# Interface swaps in a minibinder for a carboxymuconolactone decarboxylase family protein

The target is a carboxymuconolactone decarboxylase family protein from an unclassified Roseibium.

Target sequence: MTRIPVPEDGELDERTRDFISKLPDLNMVRMLARTGIAPEIYQSVSAIFNDDWFPALDREIMLFRTAHANNSPYEIGFHRAVYTFPEGLVDAILSDRLEQLDPWHRRLCEMCDEMAQKTELSPASVKELVDHYGGYNQATRAIFVMSWFNWLSRFADSTGVPLETAEQLAGVQSPTD

Starting binder: DDDEERRKKYRKKLKKMLKKFKKRTKEVFGFDVDDDLDDDDLLDLVRRIQNQFAAFGYVPVDVKNALQIAKELVDLQ

Backbone model:
């Protein structure tokens, strides 16, 4: 349900219009543009995803599970439409049937639930991230990514970003490899 | 010989796409793309570009097309 309208070009300055013209025409992109700092958001946040230490599947599980934990209709709807996963994996992530997942992926889902519900990870969960990813810097980056995916749900749901049309989605695909 | 001709075609097409990506990647993500690379490094570069978009949960179709071309190029080595 839309609470803040997706902006028209006339509501955006030239810098912002120029920036978003280089991205797919998505409702979320235009809503981020209302902040006036979309270029800075893209540049800062994307830099975390350049590291090879963080498996893409782990990040994707965190994205989907966080959307589920926040009960985000936009994030669930958009990412189900765009992502391609092995049959059954998305349904397992979006359910209470986590035993079907690899043990580490199950723990990631539980941590996503924990962060969304309690607004922090337990000391035990943080230690697991440190041990699994190999250090405090890596654990901190993983926590940032979990927090960022919560940010996306909260931003999308609070502004009321409408789901993209099929025509809009034709310009994008899954970032999975 | 057919593989080598296909490889040359794919490499040329990929380089053309990467010139477009160089401008967009600089403007959107703020980093420079060096496209004077061997085939394995070109694949890694396209993967890095894809990963930049992963923070937002999608990738533009043209990047995905370039990734497929880069994979074919490496497979033909």
């Amino acid at each position: 349900m839309t609470r803040i309208p997706v902006p028209e070009d006339g509501e955006l300055d030239e810098r912002t219009r120029d920036f978003i013209s280089k991205l797919p025409d998505l409702n979320m992109v235009r809503m981020l543009a209302r902040t006036g700092i979309a270029p800075e958001i893209y540049q800062s946040v994307s830099a975390i995803f350049n590291d090879d230490w963080f498996p893409a599947l782990d990040r994707e599980i965190m994205l989907f599970r966080t959307a589920h934990a926040n009960n985000s209709p936009y994030e669930i709807g958009f990412h189900r439409a765009v992502y391609t996963f092995p049959e059954g994996l998305v349904d397992a992530i979006l359910s209470d049937r986590l035993e079907q997942l690899d043990p580490w992926h199950r723990r990631l889902c539980e941590m996503c639930d924990e962060m969304a519900q309690k607004t922090e990870l337990s000391p035990a969960s943080v230690k697991e991230l440190v041990d699994h990813y190999g250090g405090y810097n890596q654990a901190t980056r993983a926590i940032f990514v979990m927090s960022w995916f919560n940010w996306l749900s909260r931003f999308a749901d609070s502004t009321g970003v409408p789901l993209e049309t099929a025509e809009q989605l034709a310009g994008v695909q899954s970032p999975t490899d | 010989d057919d593989d080598e001709e296909r490889r040359k075609k794919y490499r040329k097409k990929l380089k053309k796409m990467l010139k477009k990506f160089k401008k967009r990647t600089k403007e959107v993500f703020g980093f420079d793309v060096d496209d004077d690379l061997d085939d394995d490094d070109l694949l890694d570069l396209v993967r890095r570009i894809q990963n930049q978009f992963a923070a937002f949960g999608y990738v533009p179709v043209d990047v995905k097309n370039a990734l497929q071309i880069a994979k074919e190029l490496v497979d033909l080595q």

Every structure here is modeled, so every effect on binding is a prediction rather than a measurement.

## Mutant 1: V28D, R48L, K64L

In the starting binder, the first baseline, Val28 rests against target Phe19, Leu23 and Tyr42. Arg48 grazes target Asn50, while Lys64 lies along target Gln173 and hydrogen-bonds to the backbone of Ser174 and Thr176.

Evaluated together, these swaps give far weaker predicted binding. No reliable pose emerges. Burying aspartate's charge among hydrophobic residues is a plausible cause, as is losing lysine's hydrogen bonds.

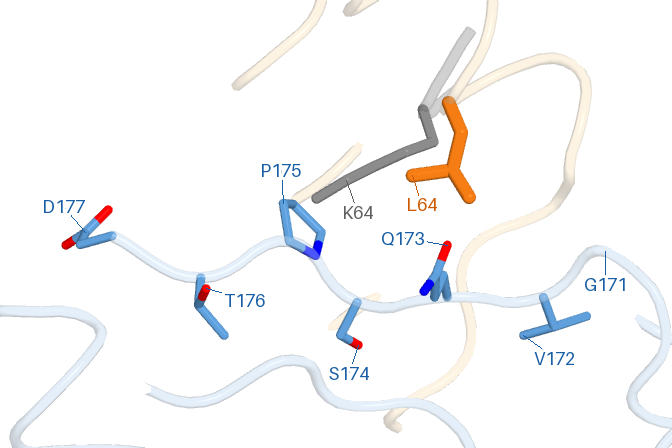
K64L beside target Gly171 through Asp177, with the old side chain gray, the new one orange and target residues blue. These views use one predicted model apiece and draw its polar contacts as dashes; the text follows the consensus of the predictions, so the two can differ.

## Mutant 2: D1E, R48K

Binder Asp1 has no lasting target contact, and Arg48 only brushes target Asn50.

Per the calculation, the pair appears to boost binding, and it becomes the baseline. Neither new residue holds a target contact. Elsewhere, binder Val28 gains target Lys22 and binder Leu67 gains target Asp177, while some other packing disappears. These shifts do not clearly explain the gain.

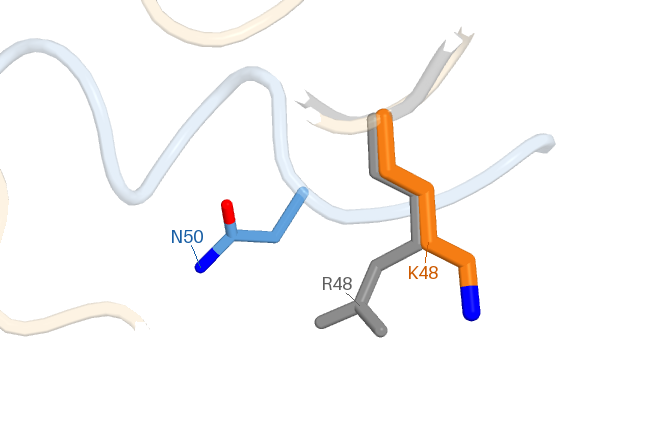
R48K beside target Asn50.

## Mutant 3: E27Q, Q50L

Binder Glu27 forms a salt bridge with target Lys22. Gln50 sits against target Pro175 and hydrogen-bonds to its backbone.

It seems from the modeling that this mutant binds far less strongly than the baseline. Its placement is uncertain. Glutamine lacks the charge for a salt bridge and leucine's side chain cannot hydrogen-bond, so either loss may matter.

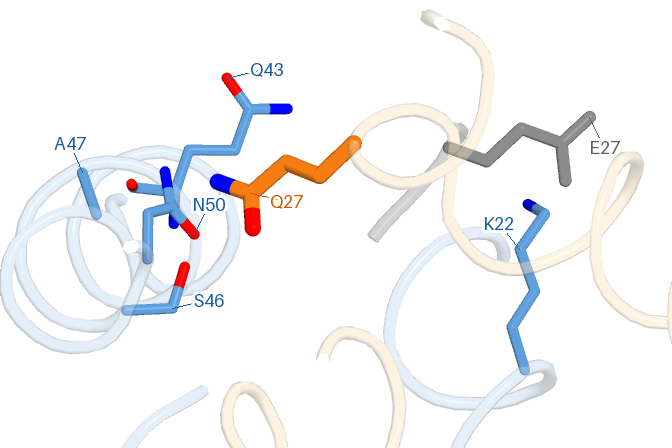
E27Q, overlaid on the baseline pose, with target Lys22, Gln43 and Ser46.

## Mutant 4: D41E, D44K, I69V

Binder Asp41 and Asp44 in helix 2, and Ile69 in helix 3, have no consistent target partners.

On evaluation, this binder is predicted to bind more strongly, and all three swaps carry forward. The new residues also lack steady partners, and small packing changes elsewhere offer no clear explanation. A less negative helix 2 may suit the target's acidic residues.

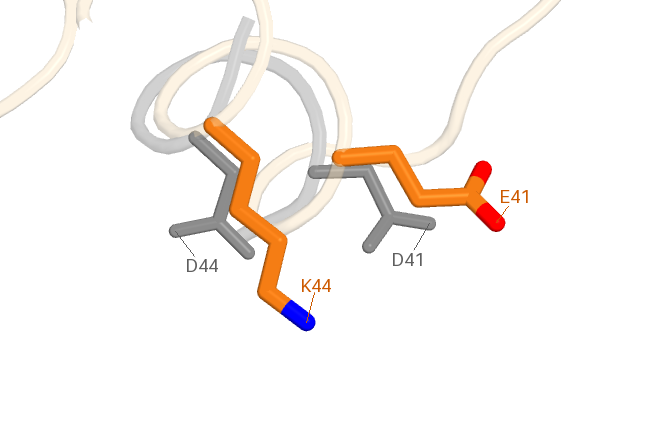
D41E and D44K, with no target residue close enough to draw.

## Mutant 5: A54K, F56Y

Binder Ala54 touches target Pro175, and Phe56 nestles among target Ile41, Tyr42, Val45 and Trp148.

Per the run, these swaps appear to compromise predicted binding severely. The model cannot place the binder with confidence. Lysine may be too long for alanine's space, or tyrosine's hydroxyl may be poorly accommodated in the hydrophobic pocket.

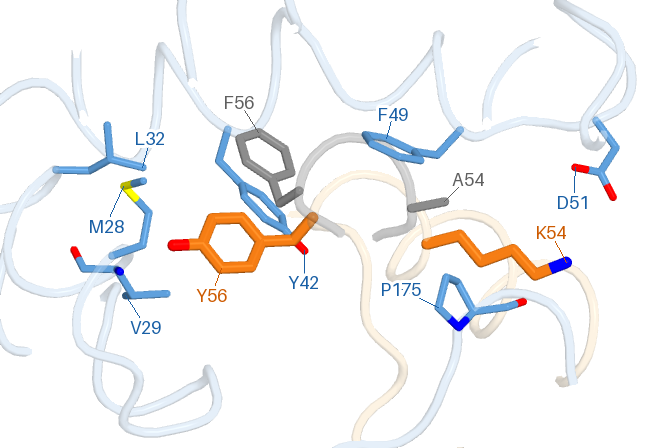
F56Y and A54K with target Leu32, Tyr42, Phe49 and Pro175.

## Mutant 6: R47Q, K64R

Binder Arg47 makes a salt bridge with target Asp177. Lys64 contacts target Gln173 and the backbone of Ser174 and Thr176.

This mutant seems, by prediction, to bind less strongly than the baseline. Binder Arg64 keeps lysine's contacts and also reaches target Asp177, but Gln47 has no steady partner. The missing salt bridge is the likelier cost.

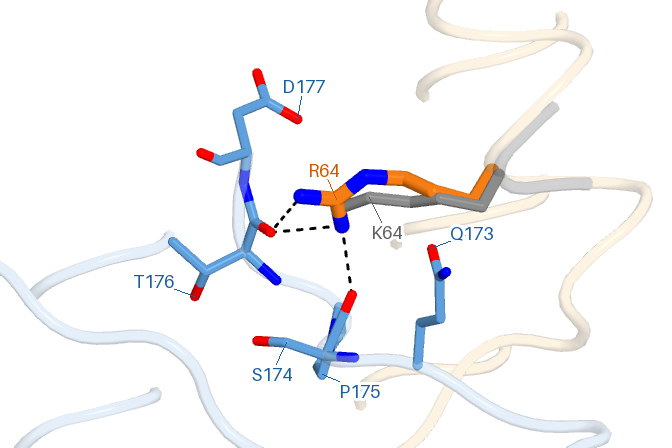
K64R beside target Gln173 through Asp177.

## Mutant 7: V28T, Q50L

Binder Val28 contacts target Phe19, Leu23 and Tyr42. Gln50 hydrogen-bonds to the target's Pro175 backbone and, in this baseline, to Asp177.

Once evaluated, this binder shows weaker computed binding. Thr28 retains only target Phe19, and Leu50 still touches target Pro175 but loses the hydrogen bonds. A new backbone hydrogen bond from binder Gly57 to target His79 apparently cannot compensate. Threonine is probably too polar for its site, and leucine too nonpolar for its own.

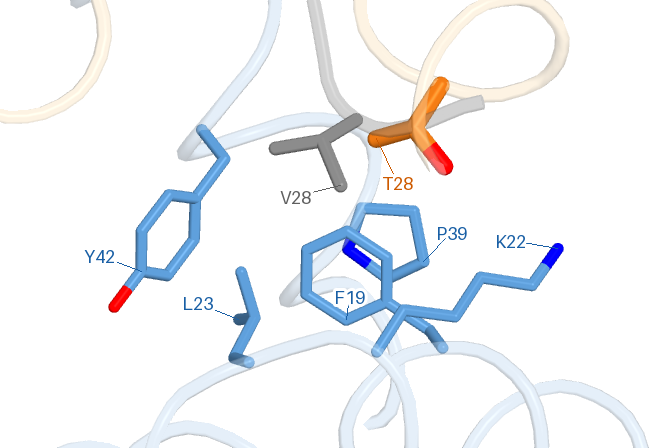
V28T with target Phe19, Lys22, Leu23 and Tyr42.

## Mutant 8: R47P, N51T, V59I

Binder Arg47 pairs with target Asp177, and Asn51 hydrogen-bonds to target Arg59. Loop residue Val59 lies against target Gln173 and Pro175, bonding backbone to backbone with Gln173.

Per the model, the trio appears to compromise binding heavily. No dependable complex results. Proline could distort helix 2 as well as remove the salt bridge, though the other swaps may contribute.

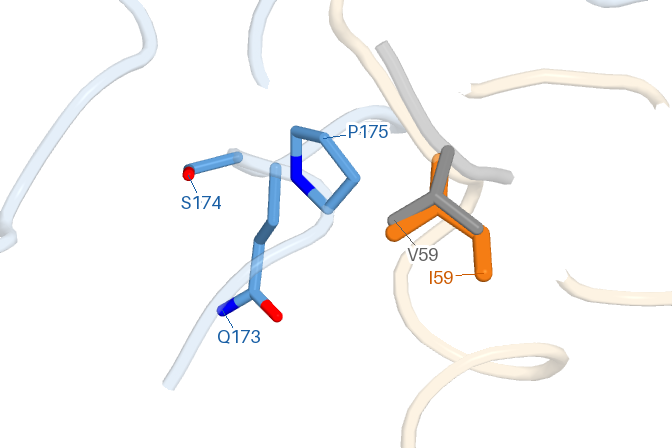
V59I beside target Gln173, Ser174 and Pro175.

## Mutant 9: Q52I, V59Y, P60A

Binder Gln52 hydrogen-bonds to target Ser46 and touches Asn50. Val59 meets target Gln173 and Pro175, and Pro60 meets target Pro24.

Predicted binding seems far weaker than the baseline's, and the pose is unresolved. A lost hydrogen bond, crowding by tyrosine and a loop loosened without proline are all possible causes.

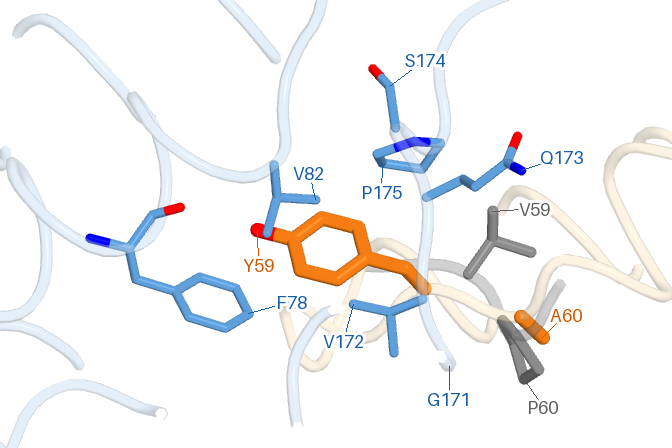
V59Y and P60A, overlaid on the baseline pose, with target Phe78, Val82, Gln173 and Pro175.

## Mutant 10: N51F, F53V

Binder Asn51 hydrogen-bonds to target Arg59, and Phe53 leans on target Leu23.

Evaluated as a pair, the swaps are expected to weaken binding greatly. There is no trustworthy pose to inspect. Phenylalanine may intrude on a polar site, while valine may be too short to reach target Leu23.

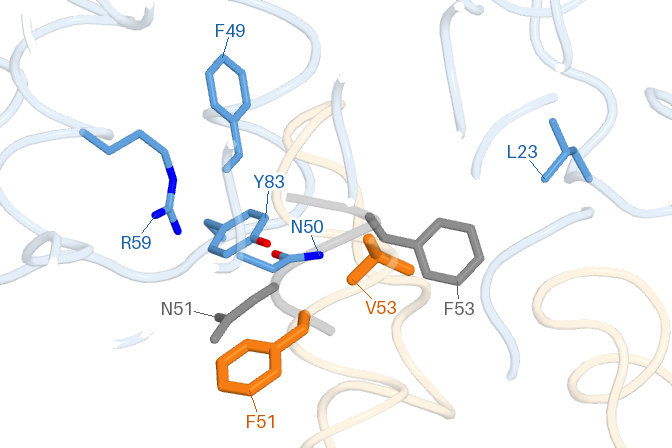
N51F and F53V with target Leu23, Phe49 and Arg59.

## Mutant 11: V28I, F56Y, Y58M

Binder Val28 covers target Phe19, Leu23 and Tyr42, and Phe56 fills the pocket by target Trp148. Tyr58 contacts target Pro24, Leu26, Phe78 and Val172 and hydrogen-bonds to Tyr42.

Per the run, modeled binding appears to fall sharply, with no convincing placement. Methionine gives up both ring and hydroxyl. F56Y again accompanies a large drop, which casts suspicion on it without isolating it.

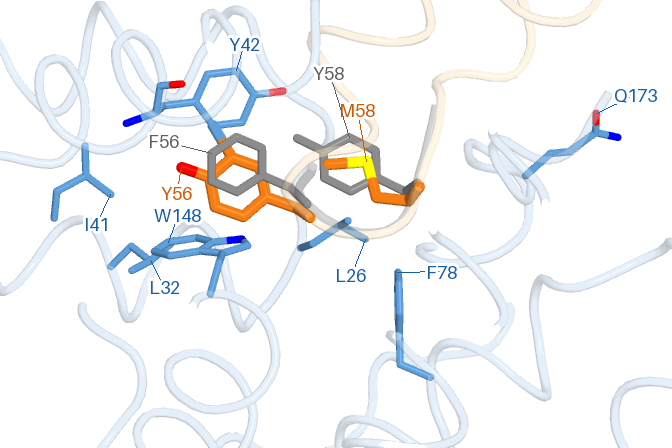
Y58M and F56Y with target Leu26, Tyr42, Phe78 and Trp148.

## Mutant 12: Q52S, F53Y

Binder Gln52 touches target Ser46 and Asn50, hydrogen-bonding to the serine, while Phe53 rests on target Leu23.

It seems from the calculation that this mutant binds more strongly, so it becomes the baseline. Ser52 hydrogen-bonds to target Asn50, and Tyr53 only skims target Leu23. Binder Lys44 gains a salt bridge with target Asp52, and binder Phe29 regains contact with target Tyr42. The smaller serine may let helix 2 settle more favorably, but neither swap is tested alone.

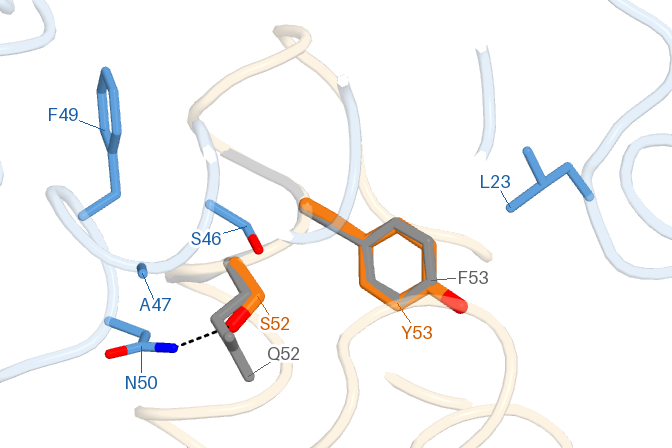
Q52S and F53Y with target Leu23, Ser46 and Asn50.

## Mutant 13: V28I, L45V

Binder Val28 now contacts target Phe19, Lys22, Leu23 and Tyr42. Binder Leu45 has no persistent target partner.

Evaluated against the baseline, this binder is predicted to bind about as strongly, and the swaps are not kept. Ile28 preserves valine's contacts, though binder Lys44 loses its salt bridge. The patch apparently tolerates a larger hydrophobic residue, suggesting that F56Y or Y58M drives the drop in mutant 11.

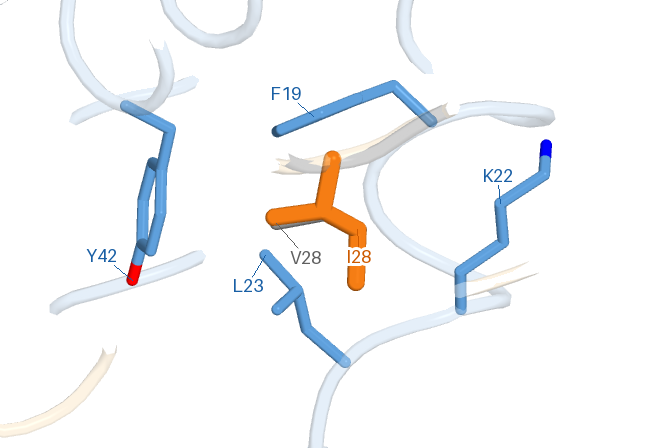
V28I with target Phe19, Lys22, Leu23 and Tyr42.

## Mutant 14: K48L, G57F

Binder Lys48 now touches target Asn50. Loop residue Gly57 lightly brushes target Phe78, His79, Val82, Tyr83 and Pro175.

Per the prediction, these swaps appear to compromise binding badly. The binder finds no clear position. A phenyl ring probably cannot fit glycine's enclosed site, although leucine at 48 also features in mutant 1 and may share the blame.

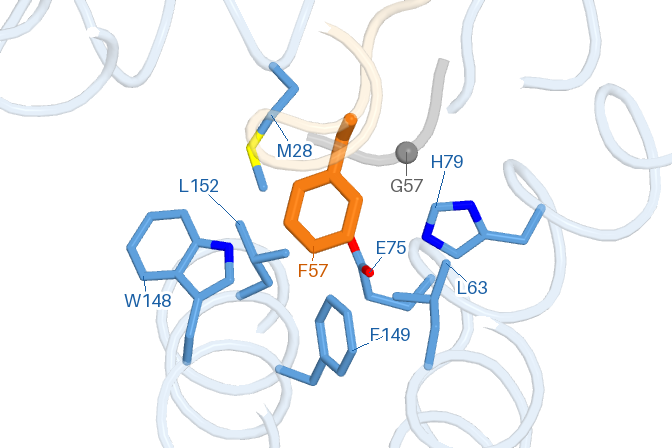
G57F, overlaid on the baseline pose, with target His79, Trp148, Phe149 and Leu152.

## Mutant 15: V28A, P60Q

Binder Val28 sits against target Phe19, Lys22, Leu23 and Tyr42, and Pro60 against target Pro24.

In the model, this mutant seems to bind far less strongly than the baseline. Ala28 trades valine's packing for a backbone hydrogen bond with target Gln43, while Gln60 still touches target Pro24. Binder Glu27 approaches the like-charged target Asp18, Phe56 loses target Val45, and binder Lys44 loses its salt bridge as Lys71 gains one with target Asp177. Alanine probably underfills the patch, and removing proline may loosen the loop.

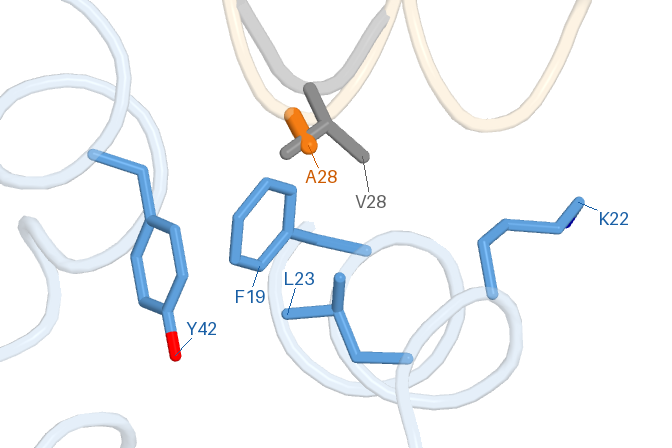
V28A with target Phe19, Lys22, Leu23 and Tyr42.

## Final design: D1E, D41E, D44K, R48K, Q52S, F53Y, I69V

Mutant 12, which inherits the swaps of mutants 2 and 4, is the best overall. Its interface is confidently modeled, and its predicted binding is far stronger than the starting design's.

Final binder: EDDEERRKKYRKKLKKMLKKFKKRTKEVFGFDVDDDLDDDELLKLVRKIQNSYAAFGYVPVDVKNALQVAKELVDLQ

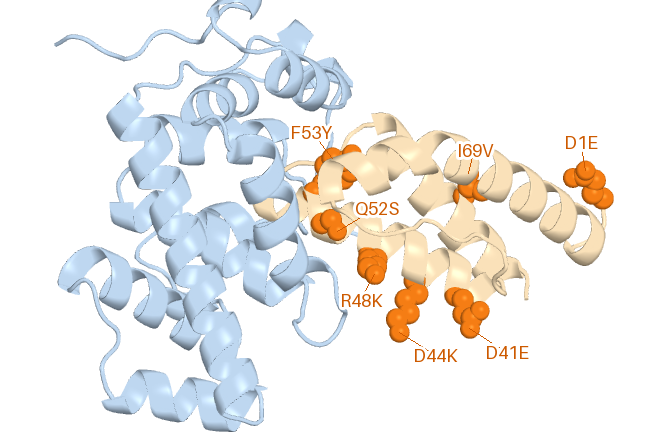
The final complex, with the target pale blue, the binder pale orange and side chains that differ from the start as orange spheres.

The predictions favor a hydrophobic center: valine or isoleucine at binder position 28 against target Phe19, Leu23 and Tyr42, phenylalanine at 56 by target Trp148, and tyrosine at 58 bonding to target Tyr42. They also favor retaining Ala54, Gly57, Val59 and Pro60 in and near the binder's loop.

Around that center, they favor polar partners. Binder Arg47, Gln50 and Lys64 hold the target's C-terminal tail, Asn51 meets target Arg59, and Ser52 meets target Asn50. Binder Glu27 and Lys44 complement target Lys22 and Asp52, respectively.

They disfavor polar or undersized residues at binder position 28, bulk at 54 or 57, tyrosine at 56, proline within helix 2, and nonpolar replacements for hydrogen-bonding side chains. Because every mutant combines swaps, each of these preferences remains an inference.